# Side-chain swaps in a minibinder against a crossover junction endodeoxyribonuclease

The target is a crossover junction endodeoxyribonuclease from unclassified Caudoviricetes, possibly a single domain: MTIEFTVPYPVRKSAWTKRYGFNAYWAGKKPCVRAADARDLEALVRLCLRQQGIPVRLFEKPVTISFWHNTRMDIDNHAAIEKMTVDAIKGWLLRNDDRRHYREKHSFFHDENYMRVVISDEA

The starting design is a 63-residue minibinder: MSELSDKEYVKELVRVAKILGGDDEEKLREVRRIAEGRTAREVARAFSELLPRYAEIFEALLQ

This is the structural model for those sequences.
Amino acid sequence: MTIEFTVPYPVRKSAWTKRYGFNAYWAGKKPCVRAADARDLEALVRLCLRQQGIPVRLFEKPVTISFWHNTRMDIDNHAAIEKMTVDAIKGWLLRNDDRRHYREKHSFFHDENYMRVVISDEA
Amino acid sequence: MSELSDKEYVKELVRVAKILGGDDEEKLREVRRIAEGRTAREVARAFSELLPRYAEIFEALLQ
């Protein structure tokens, strides 16, 4: 089974990278601000799942999750965005994010004005 | 997925609008103003007008 969805960037893409980039996640945020930012991202991801007609259906087999980004950040600086996105799909597409349920992650660049997320158990 | 109360849907819409509006302080003030004393349906429509690029996302909660 393969599921794909997209998450649009805000009006200004710099707001996305300022809020969710690796440096923003690790450097200088209070725990409550970090939690609020994660809740906001969860709300956006789940609303995108609803808008794109993606039913609540947990993968039964271990998954690979692939991400496509269009930001100026180095590819590895998307780790916080990717972590929070995976957290957002728990209970909708993913039972848990441990190694029994989530085996592989891949990150790419693309030229579209959204983040693309592909979840698959078909290796 | 469980249905949320009207107030909970308004909170979800506000969270989404805060991201999609970016760092635009005037839009963020308008997001907060719109959310006061309105139903989720009214808020979704108002956010669709404020951020028309994302109208389909806000209107997803009306279905």

The target site includes a stretch from Pro8 to Arg12, a helix bearing Trp16, Arg19 and Tyr20, another running through Asp40, Leu44, Leu47 and Arg50, and a loop bearing Trp92. All structures and outcomes here are computed, and none has been confirmed by experiment. Each round changes binder residues in the parent, the best design so far.

## Round 1: Met1Val, Tyr54Glu

Seemingly, the Met1Val/Tyr54Glu variant's predicted affinity is far below the parent's. In the parent, Met1 rests on target Trp92, while the loop residue Tyr54 covers target Pro8, Pro10 and Val11 and hydrogen-bonds to the backbone there. Glutamate probably cannot replace that ring, but the variant has no reliable pose to inspect. Neither swap is kept.

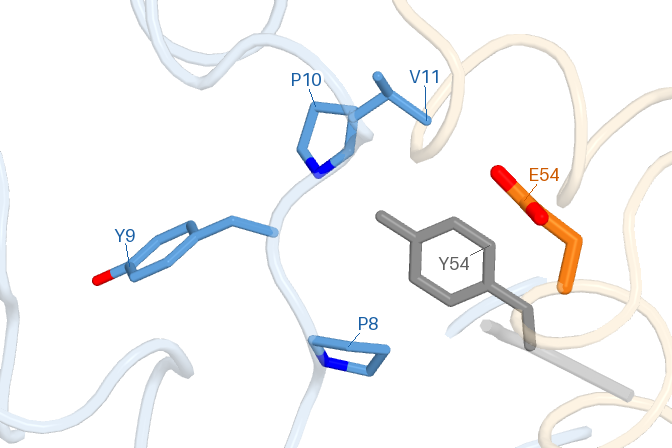
Tyr54Glu, laid onto the parent's pose, beside target Pro8 to Val11, with the old side chain gray, the new one orange and target residues blue. The close-ups each come from a single predicted structure, whose polar contacts are dashed; some don't hold up in repeat predictions, and the text doesn't count them.

## Round 2: Glu12Val, Ile19His, Asp23Gln

What Glu12Val, Ile19His and Asp23Gln do to predicted binding is reduce it sharply. In the binder's first helix, Ile19 lies against target Trp16, Asp40 and Leu44, whereas His19 meets Trp16 and Tyr20. A polar ring may suit this largely greasy spot poorly. Gln23 also leaves target Ala15, and Val12 remains marginal. The parent stays.

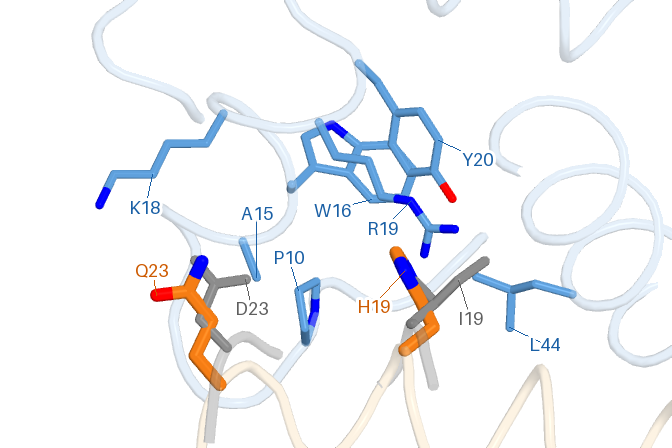
Ile19His and Asp23Gln near target Ala15, Trp16, Tyr20 and Leu44.

## Round 3: Leu20Glu, Leu51Tyr, Gln63Asn

With Leu20Glu, Leu51Tyr and Gln63Asn, the modelled association deteriorates greatly, leaving no trustworthy pose. The parent's Leu20 sits on target Leu44 and shares a backbone hydrogen bond with target Val11, so burying a charge here is the likeliest problem. Leu51 only grazes that valine, and Gln63 bonds to target Arg50 through its backbone. All are discarded.

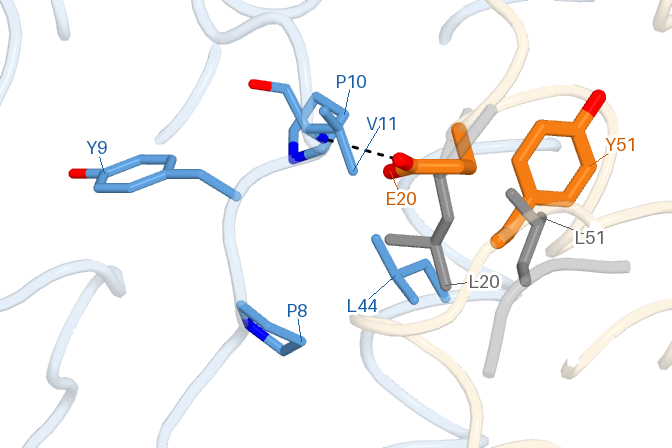
Leu20Glu and Leu51Tyr near target Pro8 to Val11 and Leu44.

## Round 4: Tyr9Arg, Glu56Asn, Ala60Leu

The Tyr9Arg/Glu56Asn/Ala60Leu variant has much lower predicted affinity. Leu60 lies against target Arg50 and Gln51 but lacks Ala60's backbone hydrogen bond to Arg50. Asn56 hardly reaches target Gln51, and Arg9 finds no stable partner. Binder residues 15 and 16 also leave target Ala43, suggesting that the first helix shifts. Nothing carries forward.

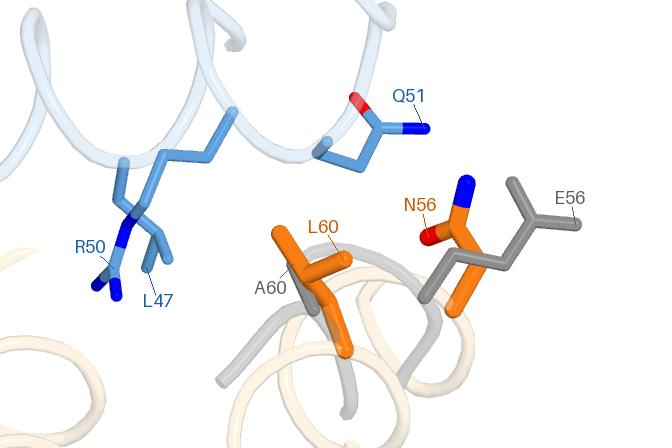
Ala60Leu and Glu56Asn beside target Leu47, Arg50 and Gln51.

## Round 5: Ser2Pro, Val16Ala

What Ser2Pro and Val16Ala do to predicted binding is improve it. Val16 spans target Ala43, Leu44 and Leu47, while Ala16 keeps only Leu44. Yet binder Glu12 now settles on target Ala43 and binder Tyr9 hydrogen-bonds to target Arg50, although the binder's tail loses contacts. The smaller side chain may let the first helix sit closer, or Pro2, brushing target Arg50, may steady the N-terminus. This variant becomes the parent.

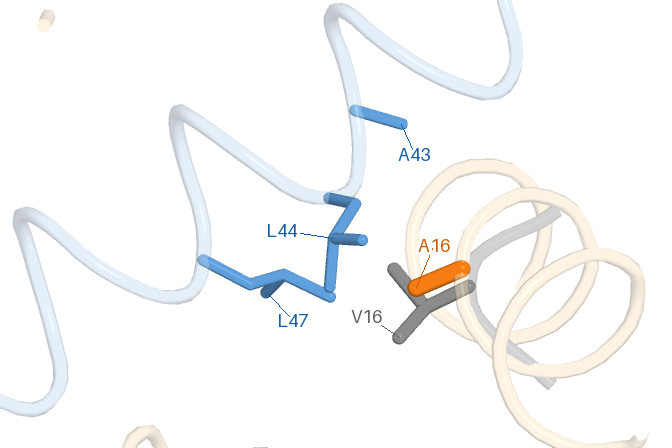
Val16Ala facing target Ala43, Leu44 and Leu47.

## Round 6: Tyr9Phe, Ala60His

With Tyr9Phe and Ala60His, the modelled association weakens. Phe9 reaches target Leu47 but lacks the hydroxyl for bonding to target Arg50. His60 keeps target Gln51 and loses Arg50, while binder Glu56 and Ile57 also give up contacts, perhaps through crowding. Both are dropped.

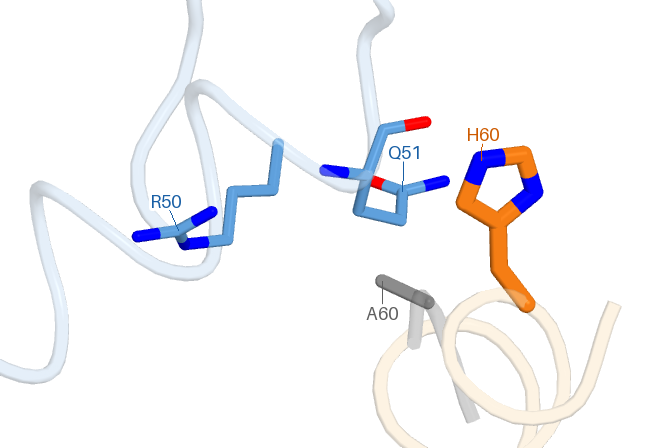
Ala60His beside target Arg50 and Gln51.

## Round 7: Glu12Ala, Lys18Arg, Gly21Ala

The Glu12Ala/Lys18Arg/Gly21Ala variant's predicted affinity is higher. Ala12 gives up a salt bridge to target Arg46, and Arg18 preserves the one to target Asp40 while approaching the like-charged target Arg19. Ala21 has no lasting target contact. The contacts do not explain the gain, though alanine generally stabilizes a helix, particularly in place of glycine. All three enter the parent.

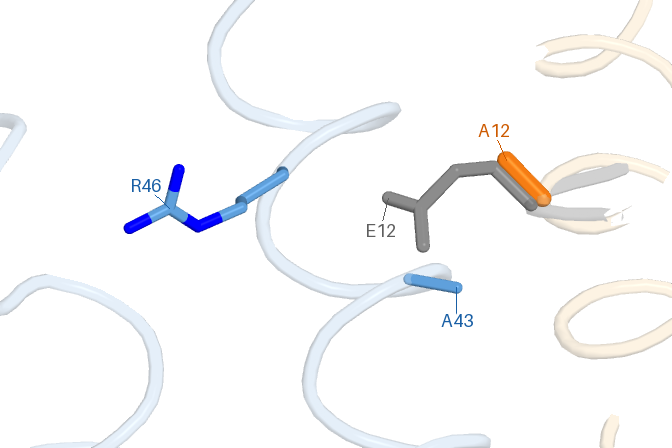
Glu12Ala near target Ala43 and Arg46.

## Round 8: Tyr9Lys, Ala60Trp, Leu61Ile

What Tyr9Lys, Ala60Trp and Leu61Ile do to predicted binding is reduce it. Position 9 has no stable contact before or after. Trp60 meets the same target residues as alanine, Arg50 and Gln51, and Ile61 trades target Arg50 for Leu47. Binder Ile57 loses target Cys48 and binder Pro2 loses target Trp92, so the added bulk may displace its surroundings. The parent stands.

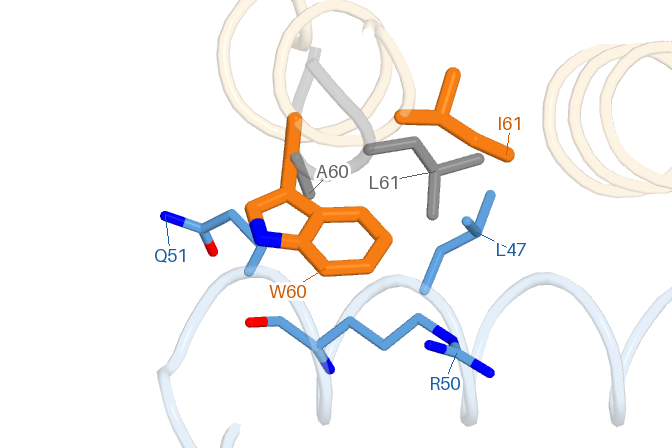
Ala60Trp and Leu61Ile beside target Leu47, Arg50 and Gln51.

## Round 9: Arg15Val, Tyr54Glu

With Arg15Val and Tyr54Glu, the modelled association deteriorates badly. Glu54 retains a hydrogen bond to the backbone of target Val11 but none of the ring's packing. Val15 reaches only target Asp40, where arginine also lies along Arg39 and Ala43. Tyr54Glu has now accompanied two large losses, which points to the ring without isolating it. Neither swap is retained.

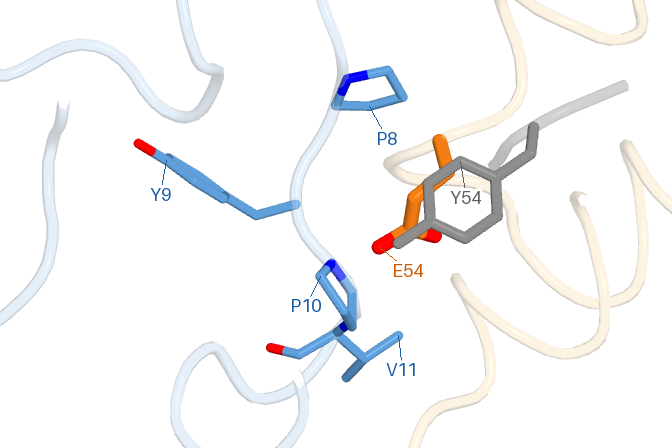
Tyr54Glu beside target Pro8, Tyr9, Pro10 and Val11.

## Round 10: Arg18Lys, Glu56Pro

The Arg18Lys/Glu56Pro variant's predicted affinity is about the same as the parent's. Lysine maintains the salt bridge to target Asp40, so either positive side chain appears to serve. Pro56, in the binder's fourth helix, still touches target Gln51 but loses the hydrogen bond to it. The parent is unchanged.

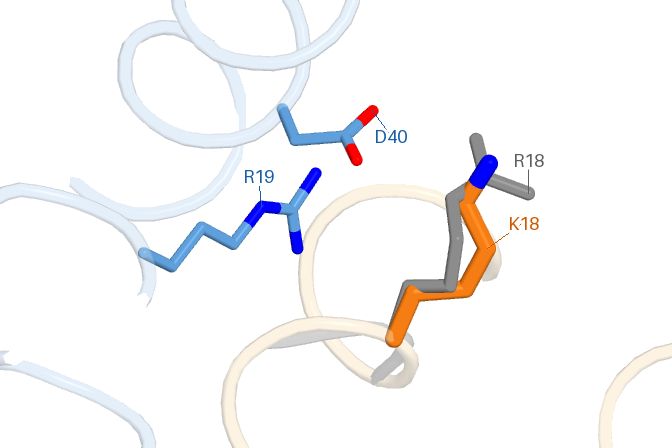
Arg18Lys near target Arg19 and Asp40.

## Round 11: Ile19Val, Leu51Met, Glu56Gly

What Ile19Val, Leu51Met and Glu56Gly do to predicted binding is essentially nothing. Val19 loses target Leu41 but keeps Trp16, Tyr20, Asp40 and Leu44, so a shorter branched side chain seems sufficient. Met51 drifts off target Val11 and Gly56 scarcely meets target Gln51, suggesting that both positions are peripheral. These swaps are not adopted.

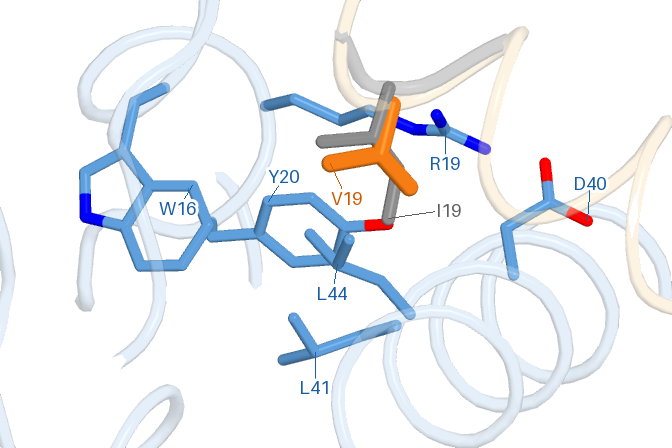
Ile19Val among target Trp16, Tyr20, Asp40, Leu41 and Leu44.

## Round 12: Arg15His, Arg18Phe, Leu61Phe

With Arg15His, Arg18Phe and Leu61Phe, the modelled association worsens. His15 preserves arginine's packing and adds a hydrogen bond to target Asp40, and Phe61 stays on target Arg50. Phe18, however, cannot form the salt bridge to that aspartate, the most plausible cost. The parent remains.

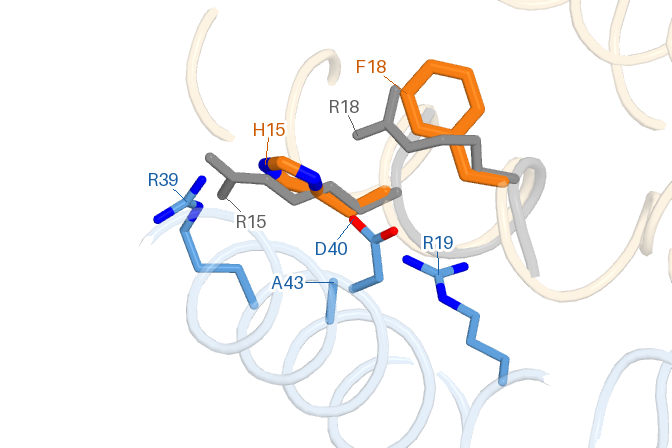
Arg15His and Arg18Phe near target Arg19, Arg39, Asp40 and Ala43.

## Round 13: Pro2Met, Gly22Ala, Leu61Val

The Pro2Met/Gly22Ala/Leu61Val variant roughly matches the parent in predicted affinity. Met2 keeps proline's backbone hydrogen bond to target Arg50 and its contact with Trp92, and adds target Val56. Ala22 gains target Arg12, while Val61 loosens from target Arg50 and binder Asp23 leaves target Ala15. These loop changes may offset one another, and none is kept.

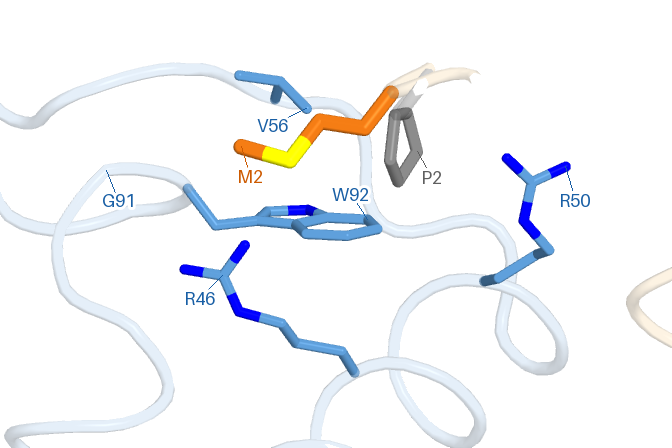
Pro2Met near target Arg50, Val56 and Trp92.

## Round 14: Leu20Met, Arg53Glu, Ile57Met

What Leu20Met, Arg53Glu and Ile57Met do to predicted binding is weaken it. Met20 spreads onto target Pro8 to Pro10 but loses the backbone hydrogen bond with target Val11, which Glu53 now leans on. Met57 abandons target Pro8, Leu47 and Cys48 for Leu44. Shape therefore seems to matter alongside hydrophobicity. The variant is set aside.

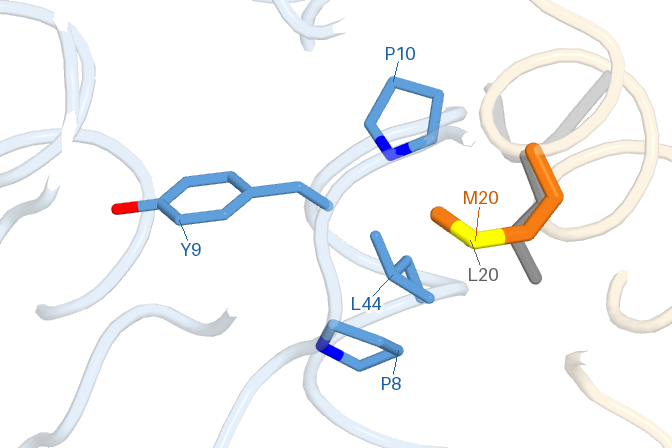
Leu20Met beside target Pro8, Tyr9, Pro10 and Leu44.

## Round 15: Arg15Gly, Ala16Asp, Leu61Phe

With Arg15Gly, Ala16Asp and Leu61Phe, the modelled association falls steeply, and no dependable pose emerges. In the parent's arrangement, Asp16 would press a charge against target Leu44, and Gly15 would strip the packing from target Arg39, Asp40 and Ala43 while loosening the binder's helix. Either could outweigh the change beside target Arg50 at position 61. All are rejected.

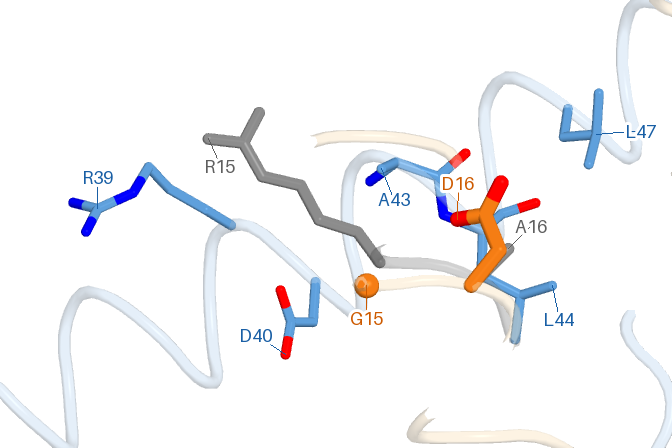
Ala16Asp and Arg15Gly near target Arg39, Asp40, Ala43 and Leu44.

## Round 16: Met1Pro, Val10Lys, Ile19Val

The Met1Pro/Val10Lys/Ile19Val variant has higher predicted affinity. Met1 only skims the target, whereas Pro1 takes over target Trp92 from Pro2. Val19 holds target Trp16, Asp40 and Leu44, and binder Ala12 and Arg18 gain packing on target Leu47 and Asp40, respectively. Position 10 makes no stable contact either way. Since Ile19Val appeared in a neutral variant earlier, its partners may supply the gain. All three are carried forward.

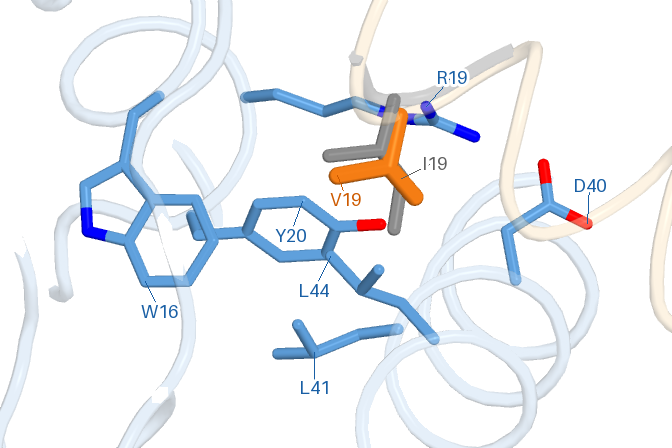
Ile19Val facing target Trp16, Tyr20, Asp40, Leu41 and Leu44.

## Round 17: Pro2Asp, Val19Glu

What Pro2Asp and Val19Glu do to predicted binding is reduce it greatly. Glu19 gains a salt bridge to target Arg19 and a hydrogen bond to target Tyr20, but leaves Trp16 and Asp40. Asp2 loses the backbone bond to target Arg50. The new polar contacts apparently cannot repay these losses and the cost of taking a carboxylate out of water. The parent stays.

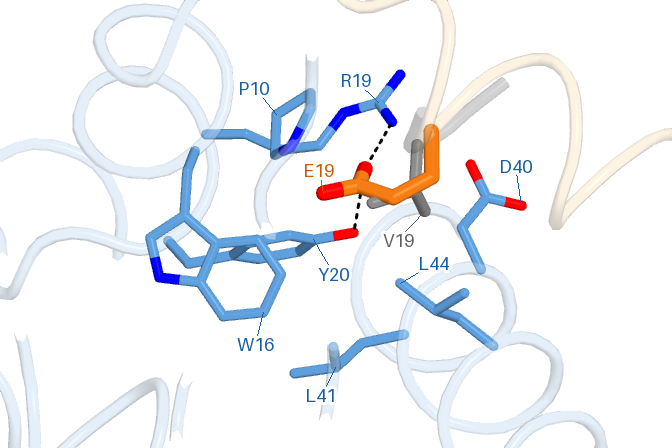
Val19Glu near target Trp16, Arg19, Tyr20 and Leu44.

## Round 18: Pro1Asp, Leu4Phe, Leu13Arg

With Pro1Asp, Leu4Phe and Leu13Arg, the modelled association declines. Asp1 exchanges packing on target Trp92 for a salt bridge to target Arg50, and Phe4 meets that arginine more loosely than leucine does. Position 13 stays at the fringe of target Leu47. Again, a new charge pair may be a poor trade for nonpolar contact. None is kept.

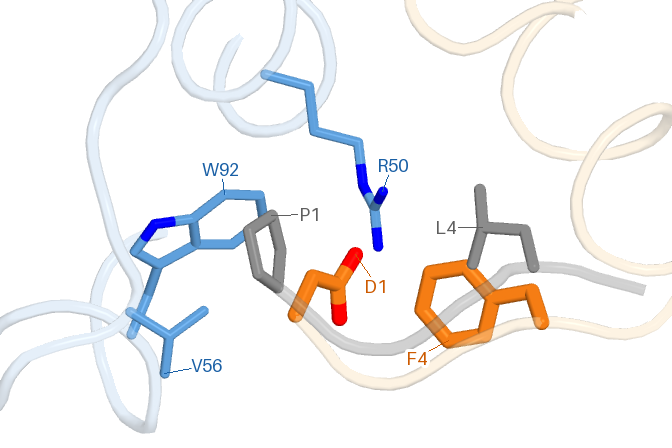
Pro1Asp and Leu4Phe near target Arg50, Val56 and Trp92.

## The final design

The best design, from round 16, carries Met1Pro, Ser2Pro, Val10Lys, Glu12Ala, Val16Ala, Lys18Arg, Ile19Val and Gly21Ala. It has a confidently modelled interface and is predicted to bind far better than the start.

Its sequence is: PPELSDKEYKKALVRAARVLAGDDEEKLREVRRIAEGRTAREVARAFSELLPRYAEIFEALLQ

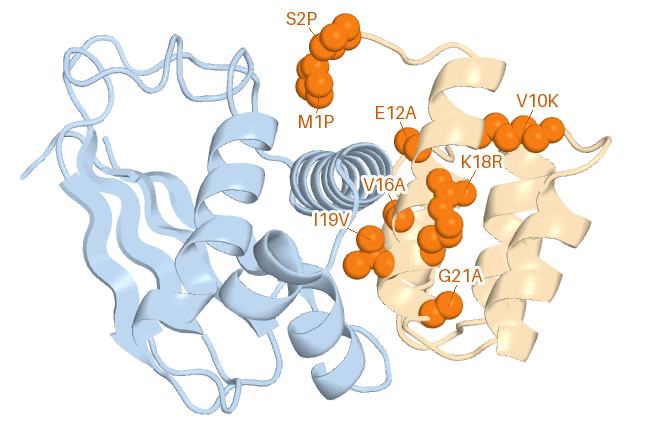
The final complex, with the target pale blue, the binder pale orange and side chains that differ from the start as orange spheres.

## What this target wants from a binder

Because swaps always come in groups, these preferences are inferences. The predictions favor a nonpolar core: a small alanine at binder position 16 and leucine at 20 against target Leu44, valine or isoleucine at 19 against target Trp16, and isoleucine at 57 against target Pro8, Leu47 and Cys48. They favor tyrosine at 54, which both covers target Pro8 to Val11 and bonds to its backbone.

Around that core, they favor arginine or lysine at binder position 18 for target Asp40, arginine at 15 lying along the same target helix, and prolines at 1 and 2 beside target Trp92 and Arg50. Alanines at 12 and 21 accompany a predicted gain, while positions 51 and 56 seem tolerant.

The predictions disfavor acidic side chains at binder positions 16, 19, 20 and 54, histidine at 19, and giving up nonpolar packing for a salt bridge. Bulk at 60 also looks best avoided, although every such variant changes binder Tyr9 too.